Designing a minibinder for an XisI-like protein

The target is the XisI-like fdxN element excision controlling factor protein from Cyanophyceae: METLTYKQLIQDIIQNYADKHPQNQPIETQIVFDPQNHHYLLLYVGWEGEKQIYGCPIHVDIKDNKFWIQRDFTEEGIASQLLEAGVSKENIVLGFRSPFNRQFTDFAAS

The starting binder is a helical miniprotein of 73 residues: SDEEIIEAHPEYAPLRRRIRRMIKKMLKKDPGISLEKVLKIIMFLYQDLPEEDRQMIKRIIGVEYRKSLRRMQ

At the site, binder helix 2 lies against target Y44, I53, G55, P57, F73 and E75. The end of binder helix 3 and the following loop meet target R97, S98 and N101, while helix 4 reaches target R71. All structures and binding effects here are predictions, and none has been measured. Each mutant is built on the baseline, the best binder so far, and its substitutions are kept only if it ranks higher.

Mutant 1. Binder L15 packs against target F73 and shares a backbone hydrogen bond with it, while binder R21 forms a salt bridge with target E75. What does L15->K/R21->V do?

Result: It is expected to reduce affinity greatly. K15 still touches target F73 but loses the hydrogen bond, and V21 makes no lasting contact. A charge beside the aromatic ring, the missing salt bridge, or both could be responsible.

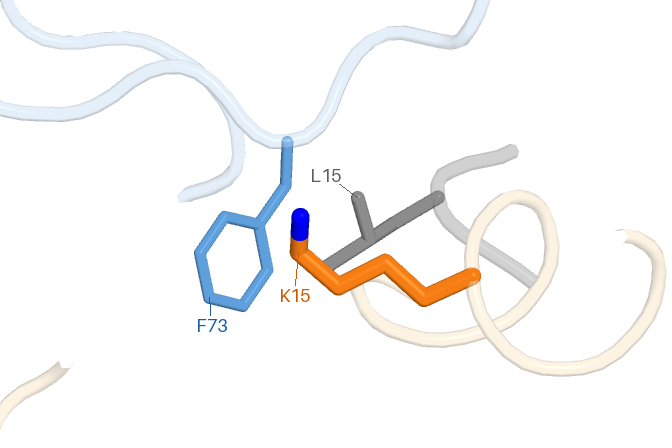
L15->K is shown beside target F73, with the old side chain gray, the new one orange and the target blue. Each close-up shows one of several predicted models, with close polar atoms joined by dashes; only those that persist from model to model count as bonds in the text.

Mutant 2. Binder D48, in the loop after helix 3, forms a salt bridge with target R97 and hydrogen bonds with target N101 and the S98 backbone. How does D48->Y fare?

Result: It ranks far lower, and the model cannot place the binder reliably. A bulky, neutral ring probably cannot replace a compact carboxylate in this polar network.

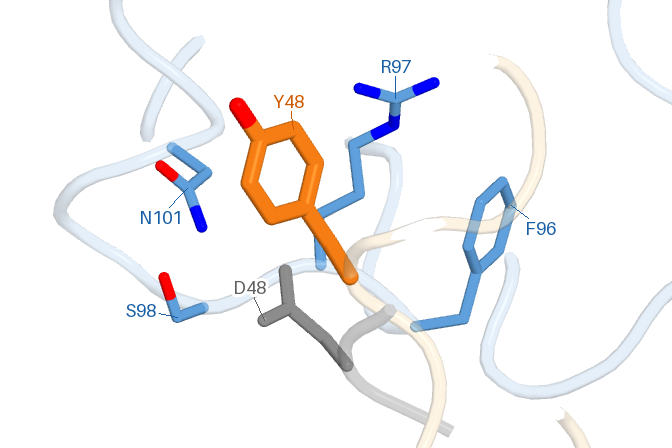
D48->Y is shown with target F96, R97, S98 and N101.

Mutant 3. Binder A8, in helix 1, only grazes target E48 and I53. What follows from A8->M?

Result: The ranking hardly moves. M8 rests against target K51, but this peripheral contact seems to add little.

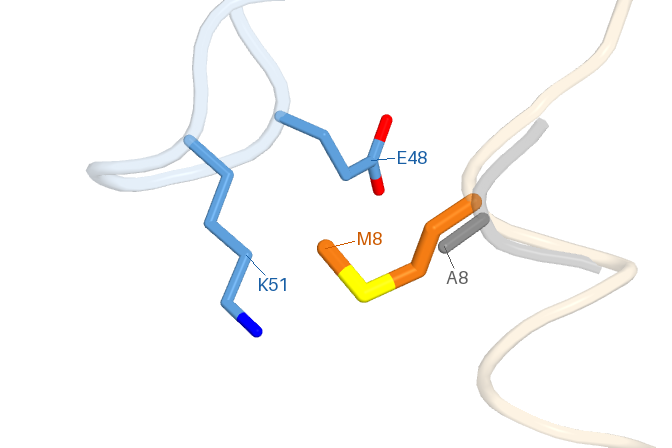
A8->M appears with target E48 and K51.

Mutant 4. Binder D48 links target R97, S98 and N101. What is the effect of D48->A?

Result: The calculation strongly disfavors it and finds no dependable binding arrangement. Since a small residue fares as poorly as tyrosine, the loss of the carboxylate is a likelier cause than crowding alone.

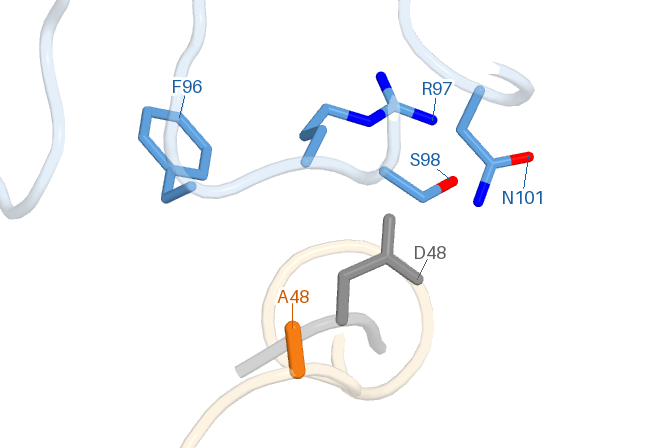
D48->A appears with target F96, R97, S98 and N101.

Mutant 5. Binder E11, in helix 2, lies against target Y44, G55 and P57, while binder L45, in helix 3, skims target F96 and R97. How does E11->F/L45->A compare?

Result: Predicted affinity is about the same. F11 contacts target G55, C56, P57 and F73 but leaves Y44, and A45 remains marginal. The ring may simply trade one patch of packing for another.

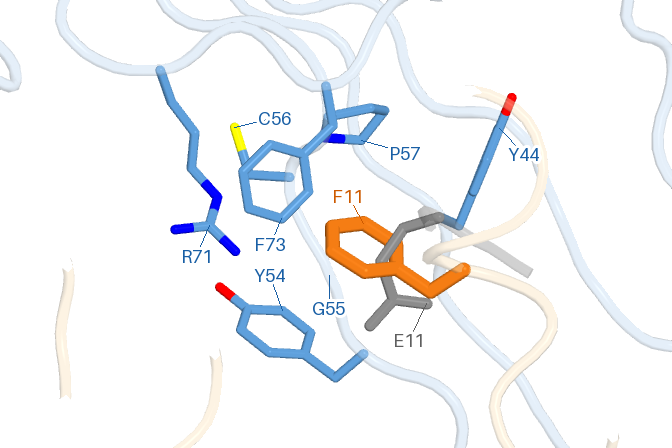
E11->F is shown among target Y44, G55, C56, P57 and F73.

Mutant 6. In helix 2, binder Y12 rests on target F73 and binder R18 on target E75. What happens with Y12->W/R18->F?

Result: By the model, this mutant is far less likely to bind, and its placement is uncertain. Tryptophan may crowd target F73, and phenylalanine removes a positive charge near target E75, but the effects cannot be separated.

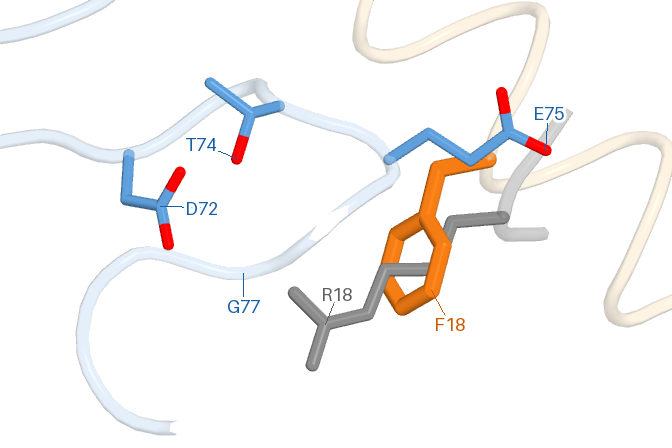
R18->F is shown with target D72, T74, E75 and G77.

Mutant 7. Binder E11 covers target Y44, G55 and P57. Where does E11->G rank?

Result: It ranks lower. G11 scarcely reaches the target, so lost packing is a likely cause. Glycine may also loosen this part of the helix.

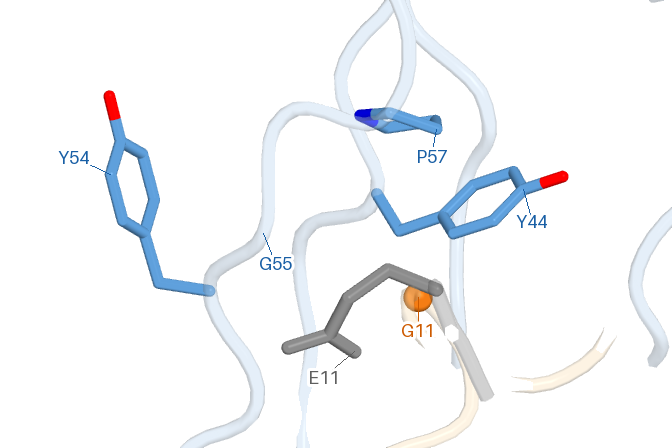
E11->G appears with target Y44, Y54, G55 and P57.

Mutant 8. Binder L49, a loop residue, leans on target F73. Does L49->M change the prediction?

Result: The calculation has no clear preference. M49 keeps the contact with target F73, although binder D53 loses its own. Either hydrophobic side chain appears to serve.

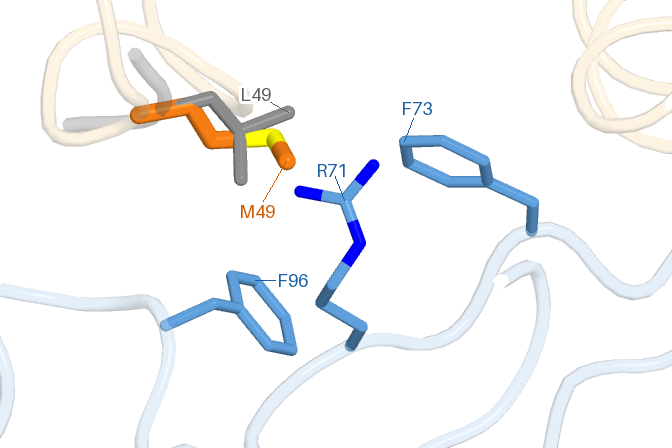
L49->M is shown with target R71, F73 and F96.

Mutant 9. Binder L45 brushes target F96 and R97, and binder Q47, in the adjoining loop, brushes target R97 and N101. What does L45->E/Q47->E do?

Result: It is expected to enhance affinity and becomes the baseline. E47 gains a salt bridge to target R97 and a hydrogen bond to N101, while E45 stays at the fringe. Added negative charge plausibly suits the arginine. The contacts point to E47, though neither substitution is tested alone.

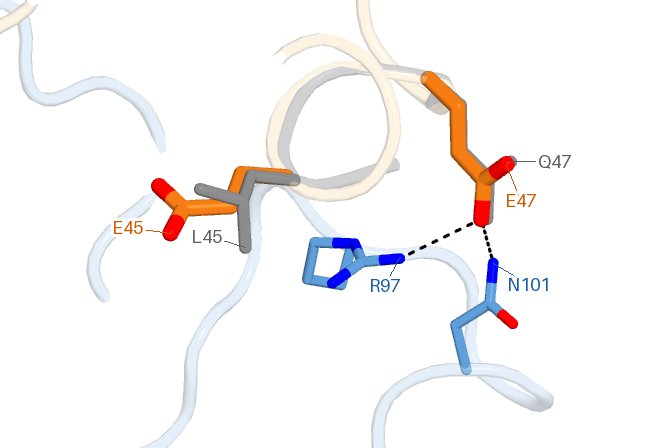
L45->E/Q47->E appears beside target R97 and N101.

Mutant 10. Binder D48 now shares target R97 and N101 with binder E47, and also bonds to target S98. How does D48->E fare?

Result: This mutant is expected to be a weaker binder. The new glutamate keeps the aspartate's partners and adds hydrogen bonding to target S98, but binder E47 loses its bond to target N101. The longer side chain may disturb its neighbor, suggesting that length matters as well as charge.

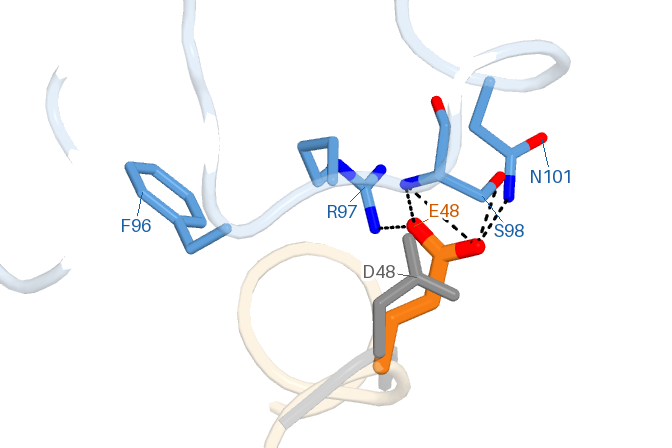
D48->E is shown with target F96, R97, S98 and N101.

Mutant 11. Binder E7, in helix 1, makes only glancing contact with target E48. What comes of E7->L?

Result: It ranks level with the baseline. L7 has no persistent partner, so this position probably contributes little to the interface.

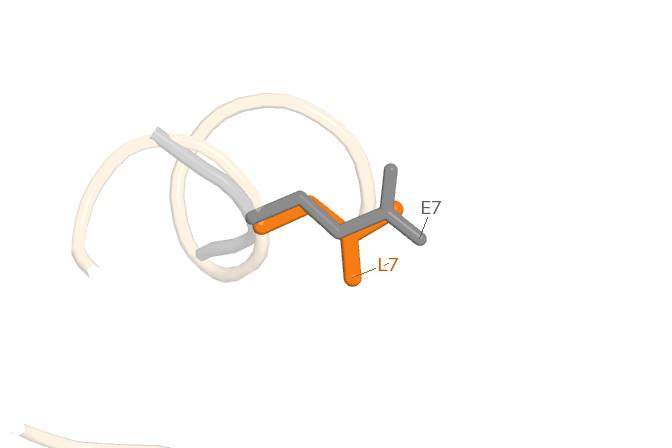
E7->L is shown with no target residue near enough to draw.

Mutant 12. Binder H9, in the loop before helix 2, has no regular target contact, while binder E11 sits on target Y44, G55 and P57. How does H9->Y/E11->Q compare?

Result: The calculation favors it, and both substitutions are carried forward. Y9 packs against target I53, Q11 keeps the glutamate's contacts, and binder P10 now reaches target Q23 and I27. Broader packing may explain the gain, though removing the charge at position 11 could also help.

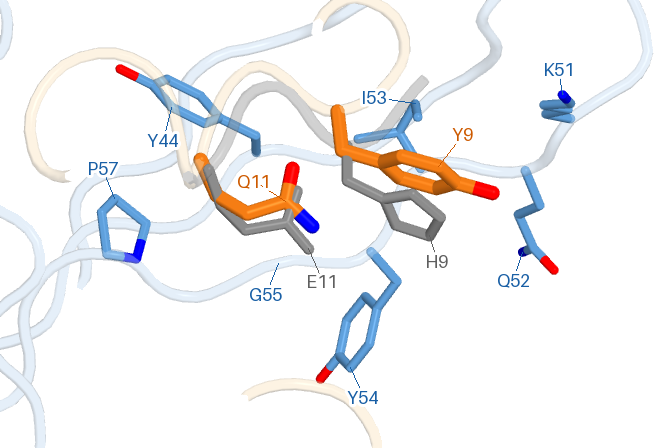
H9->Y/E11->Q appears with target Y44, K51, I53, G55 and P57.

Mutant 13. Binder A8 lies just within reach of target E48, K51 and I53. What is the effect of A8->L?

Result: Expected affinity is essentially unchanged. L8 settles against target E48, but as with methionine, a larger hydrophobic group seems to gain little among charged neighbors.

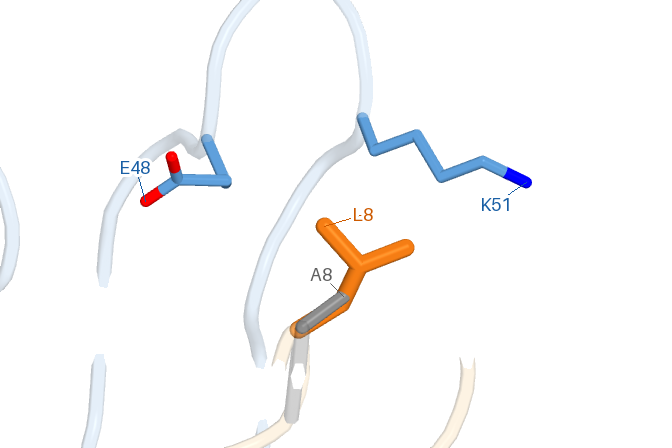
A8->L is shown beside target E48 and K51.

Mutant 14. Binder R54, in helix 4, has no consistent partner on the target. Where does R54->K rank?

Result: It ranks about the same. K54 also stays clear of the target, and keeping the charge at such a position presumably changes little.

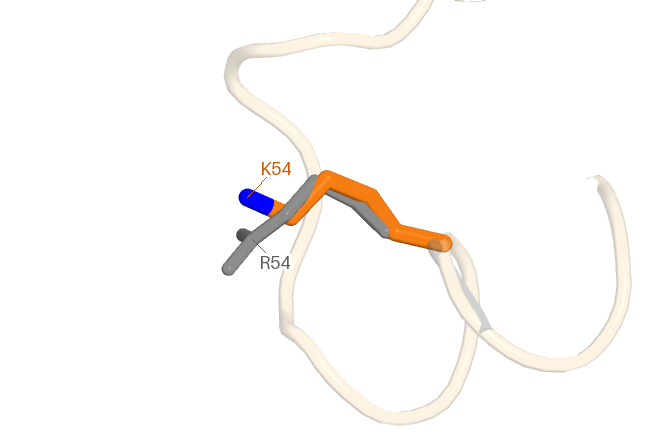
R54->K appears with no target residue close enough to include.

Mutant 15. Binder E47 and D48 each pair with target R97 and hydrogen bond to target N101. What happens with E47->Q/D48->K?

Result: A large drop in affinity is predicted, with no trustworthy placement of the binder. Both acids are gone, and lysine probably repels target R97. The starting binder accommodates Q47, which makes K48 the likelier cause.

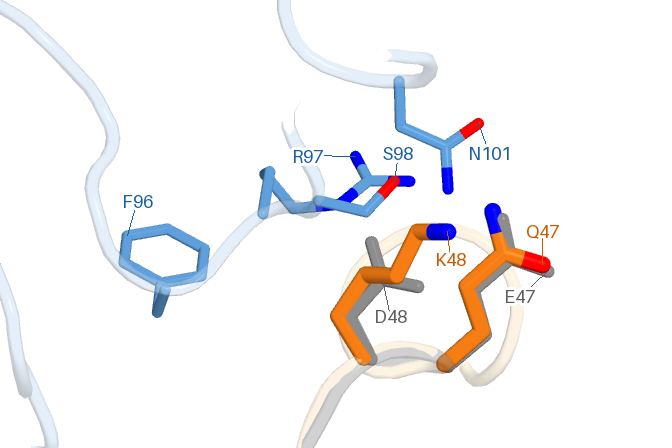
E47->Q/D48->K is overlaid on the baseline's pose, with target F96, R97, S98 and N101.

Mutant 16. Binder Y12 contacts target F73, and binder D48 engages target R97, S98 and N101. What does Y12->R/D48->R do?

Result: The model finds binding much less likely and yields no convincing complex. Charge reversal beside target R97 could suffice, given the other substitutions at binder position 48, so the cost of losing Y12 remains unknown.

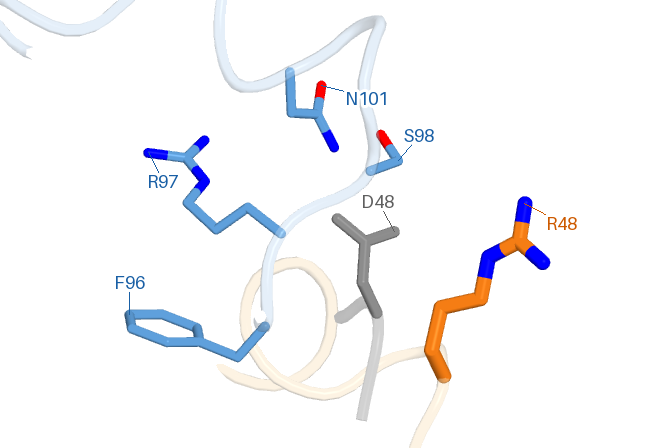
D48->R is shown with target F96, R97, S98 and N101.

Mutant 17. Binder P14, within helix 2, presses against target H21, T74 and E75. How does P14->G fare?

Result: It ranks higher and becomes the baseline. G14 makes only faint contact, and binder Q11 loses its packing against target Y44 and P57, but binder R18 gains hydrogen bonds to the backbone of target D72 and T74. Removing the rigid proline ring may let the helix settle so that the arginine reaches these carbonyls.

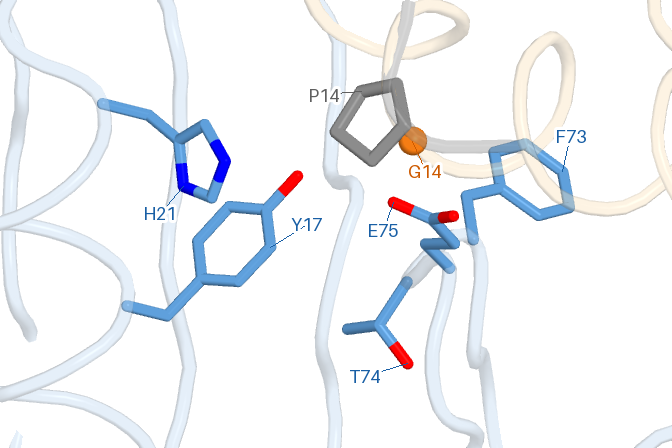
P14->G appears with target Y17, H21, F73, T74 and E75.

Mutant 18. Binder L15 holds target F73 through packing and a backbone hydrogen bond. What follows from L15->Y?

Result: A much weaker binder is expected. Y15 keeps these interactions and also touches target D72, while binder R18 shifts a hydrogen bond from the backbone of target D72 to that of E75. The larger ring may displace R18, but the contacts do not fully explain so large a loss.

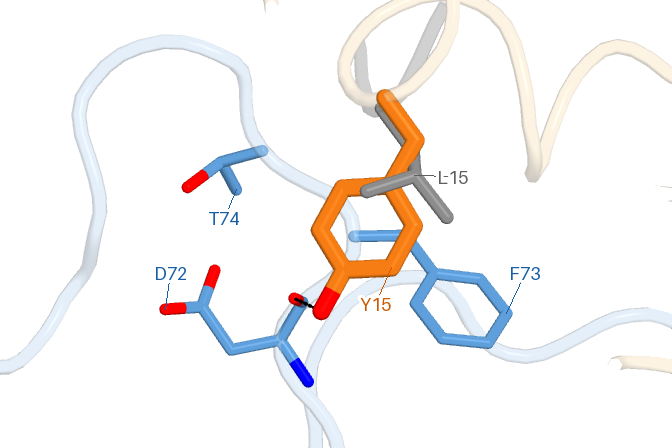
L15->Y is shown with target D72, F73 and T74.

Mutant 19. Binder D48 still bonds to target R97, S98 and N101. How does D48->L compare?

Result: It is heavily disfavored by the calculation. L48 hardly meets the target, binder E47 loses its bonds to target R97 and N101, and the binder F44 backbone releases target R97. A new salt bridge from binder E45 to that arginine evidently cannot compensate. Leucine resembles aspartate in shape, so the missing polar chemistry is the probable cause.

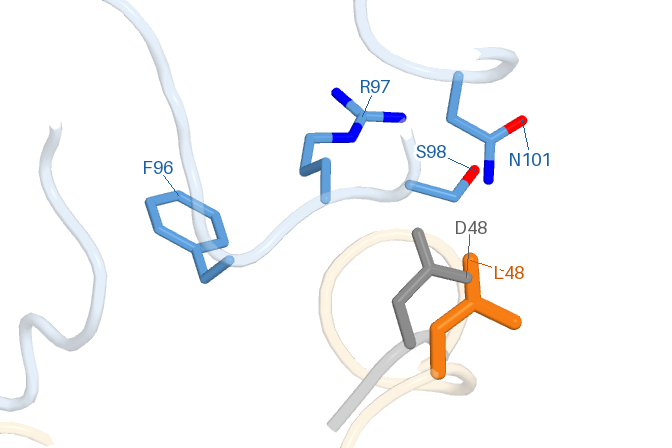
D48->L appears with target F96, R97, S98 and N101.

The best design overall is mutant 17, which carries H9->Y/E11->Q/P14->G/L45->E/Q47->E. It ranks far higher than the starting binder, and its interface is predicted with confidence.

Its sequence is: SDEEIIEAYPQYAGLRRRIRRMIKKMLKKDPGISLEKVLKIIMFEYEDLPEEDRQMIKRIIGVEYRKSLRRMQ

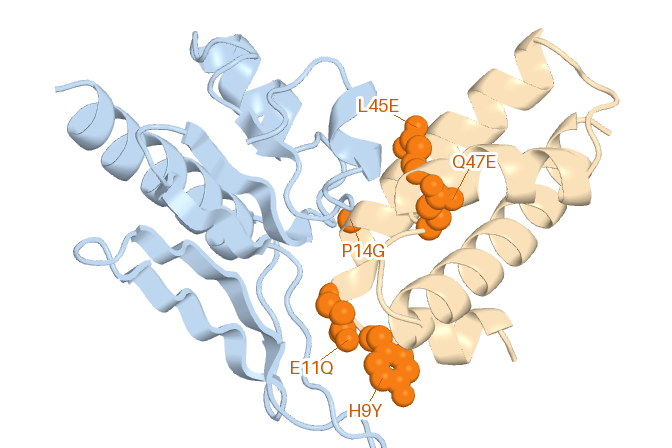
The final complex shows the target in pale blue and the binder in pale orange, with side chains that differ from the start as orange spheres.

The predictions favor an acidic binder loop facing target R97, S98 and N101. Aspartate at binder position 48 is the clearest preference: glutamate ranks lower, and every mutant with a neutral or positive residue there ranks far lower. Binder E47, introduced together with E45, extends this network.

Around target F73, the favored binder offers Y12, L15 and a hydrophobic residue at position 49, with D53 pairing with target R71. Binder R17, R18 and R21 supply positive charge toward target D72 and E75, and glycine is preferred over proline at binder position 14. Binder Y9 and P10 cover target I53, while position 11 does better with a side chain than without, glutamine being the one retained.

By these predictions, a binder should avoid replacing D48, putting tyrosine at position 15, or putting glycine at position 11. The pairs L15->K/R21->V and Y12->W/R18->F are also strongly disfavored. The substitutions tried at binder positions 7, 8 and 54 make little computed difference.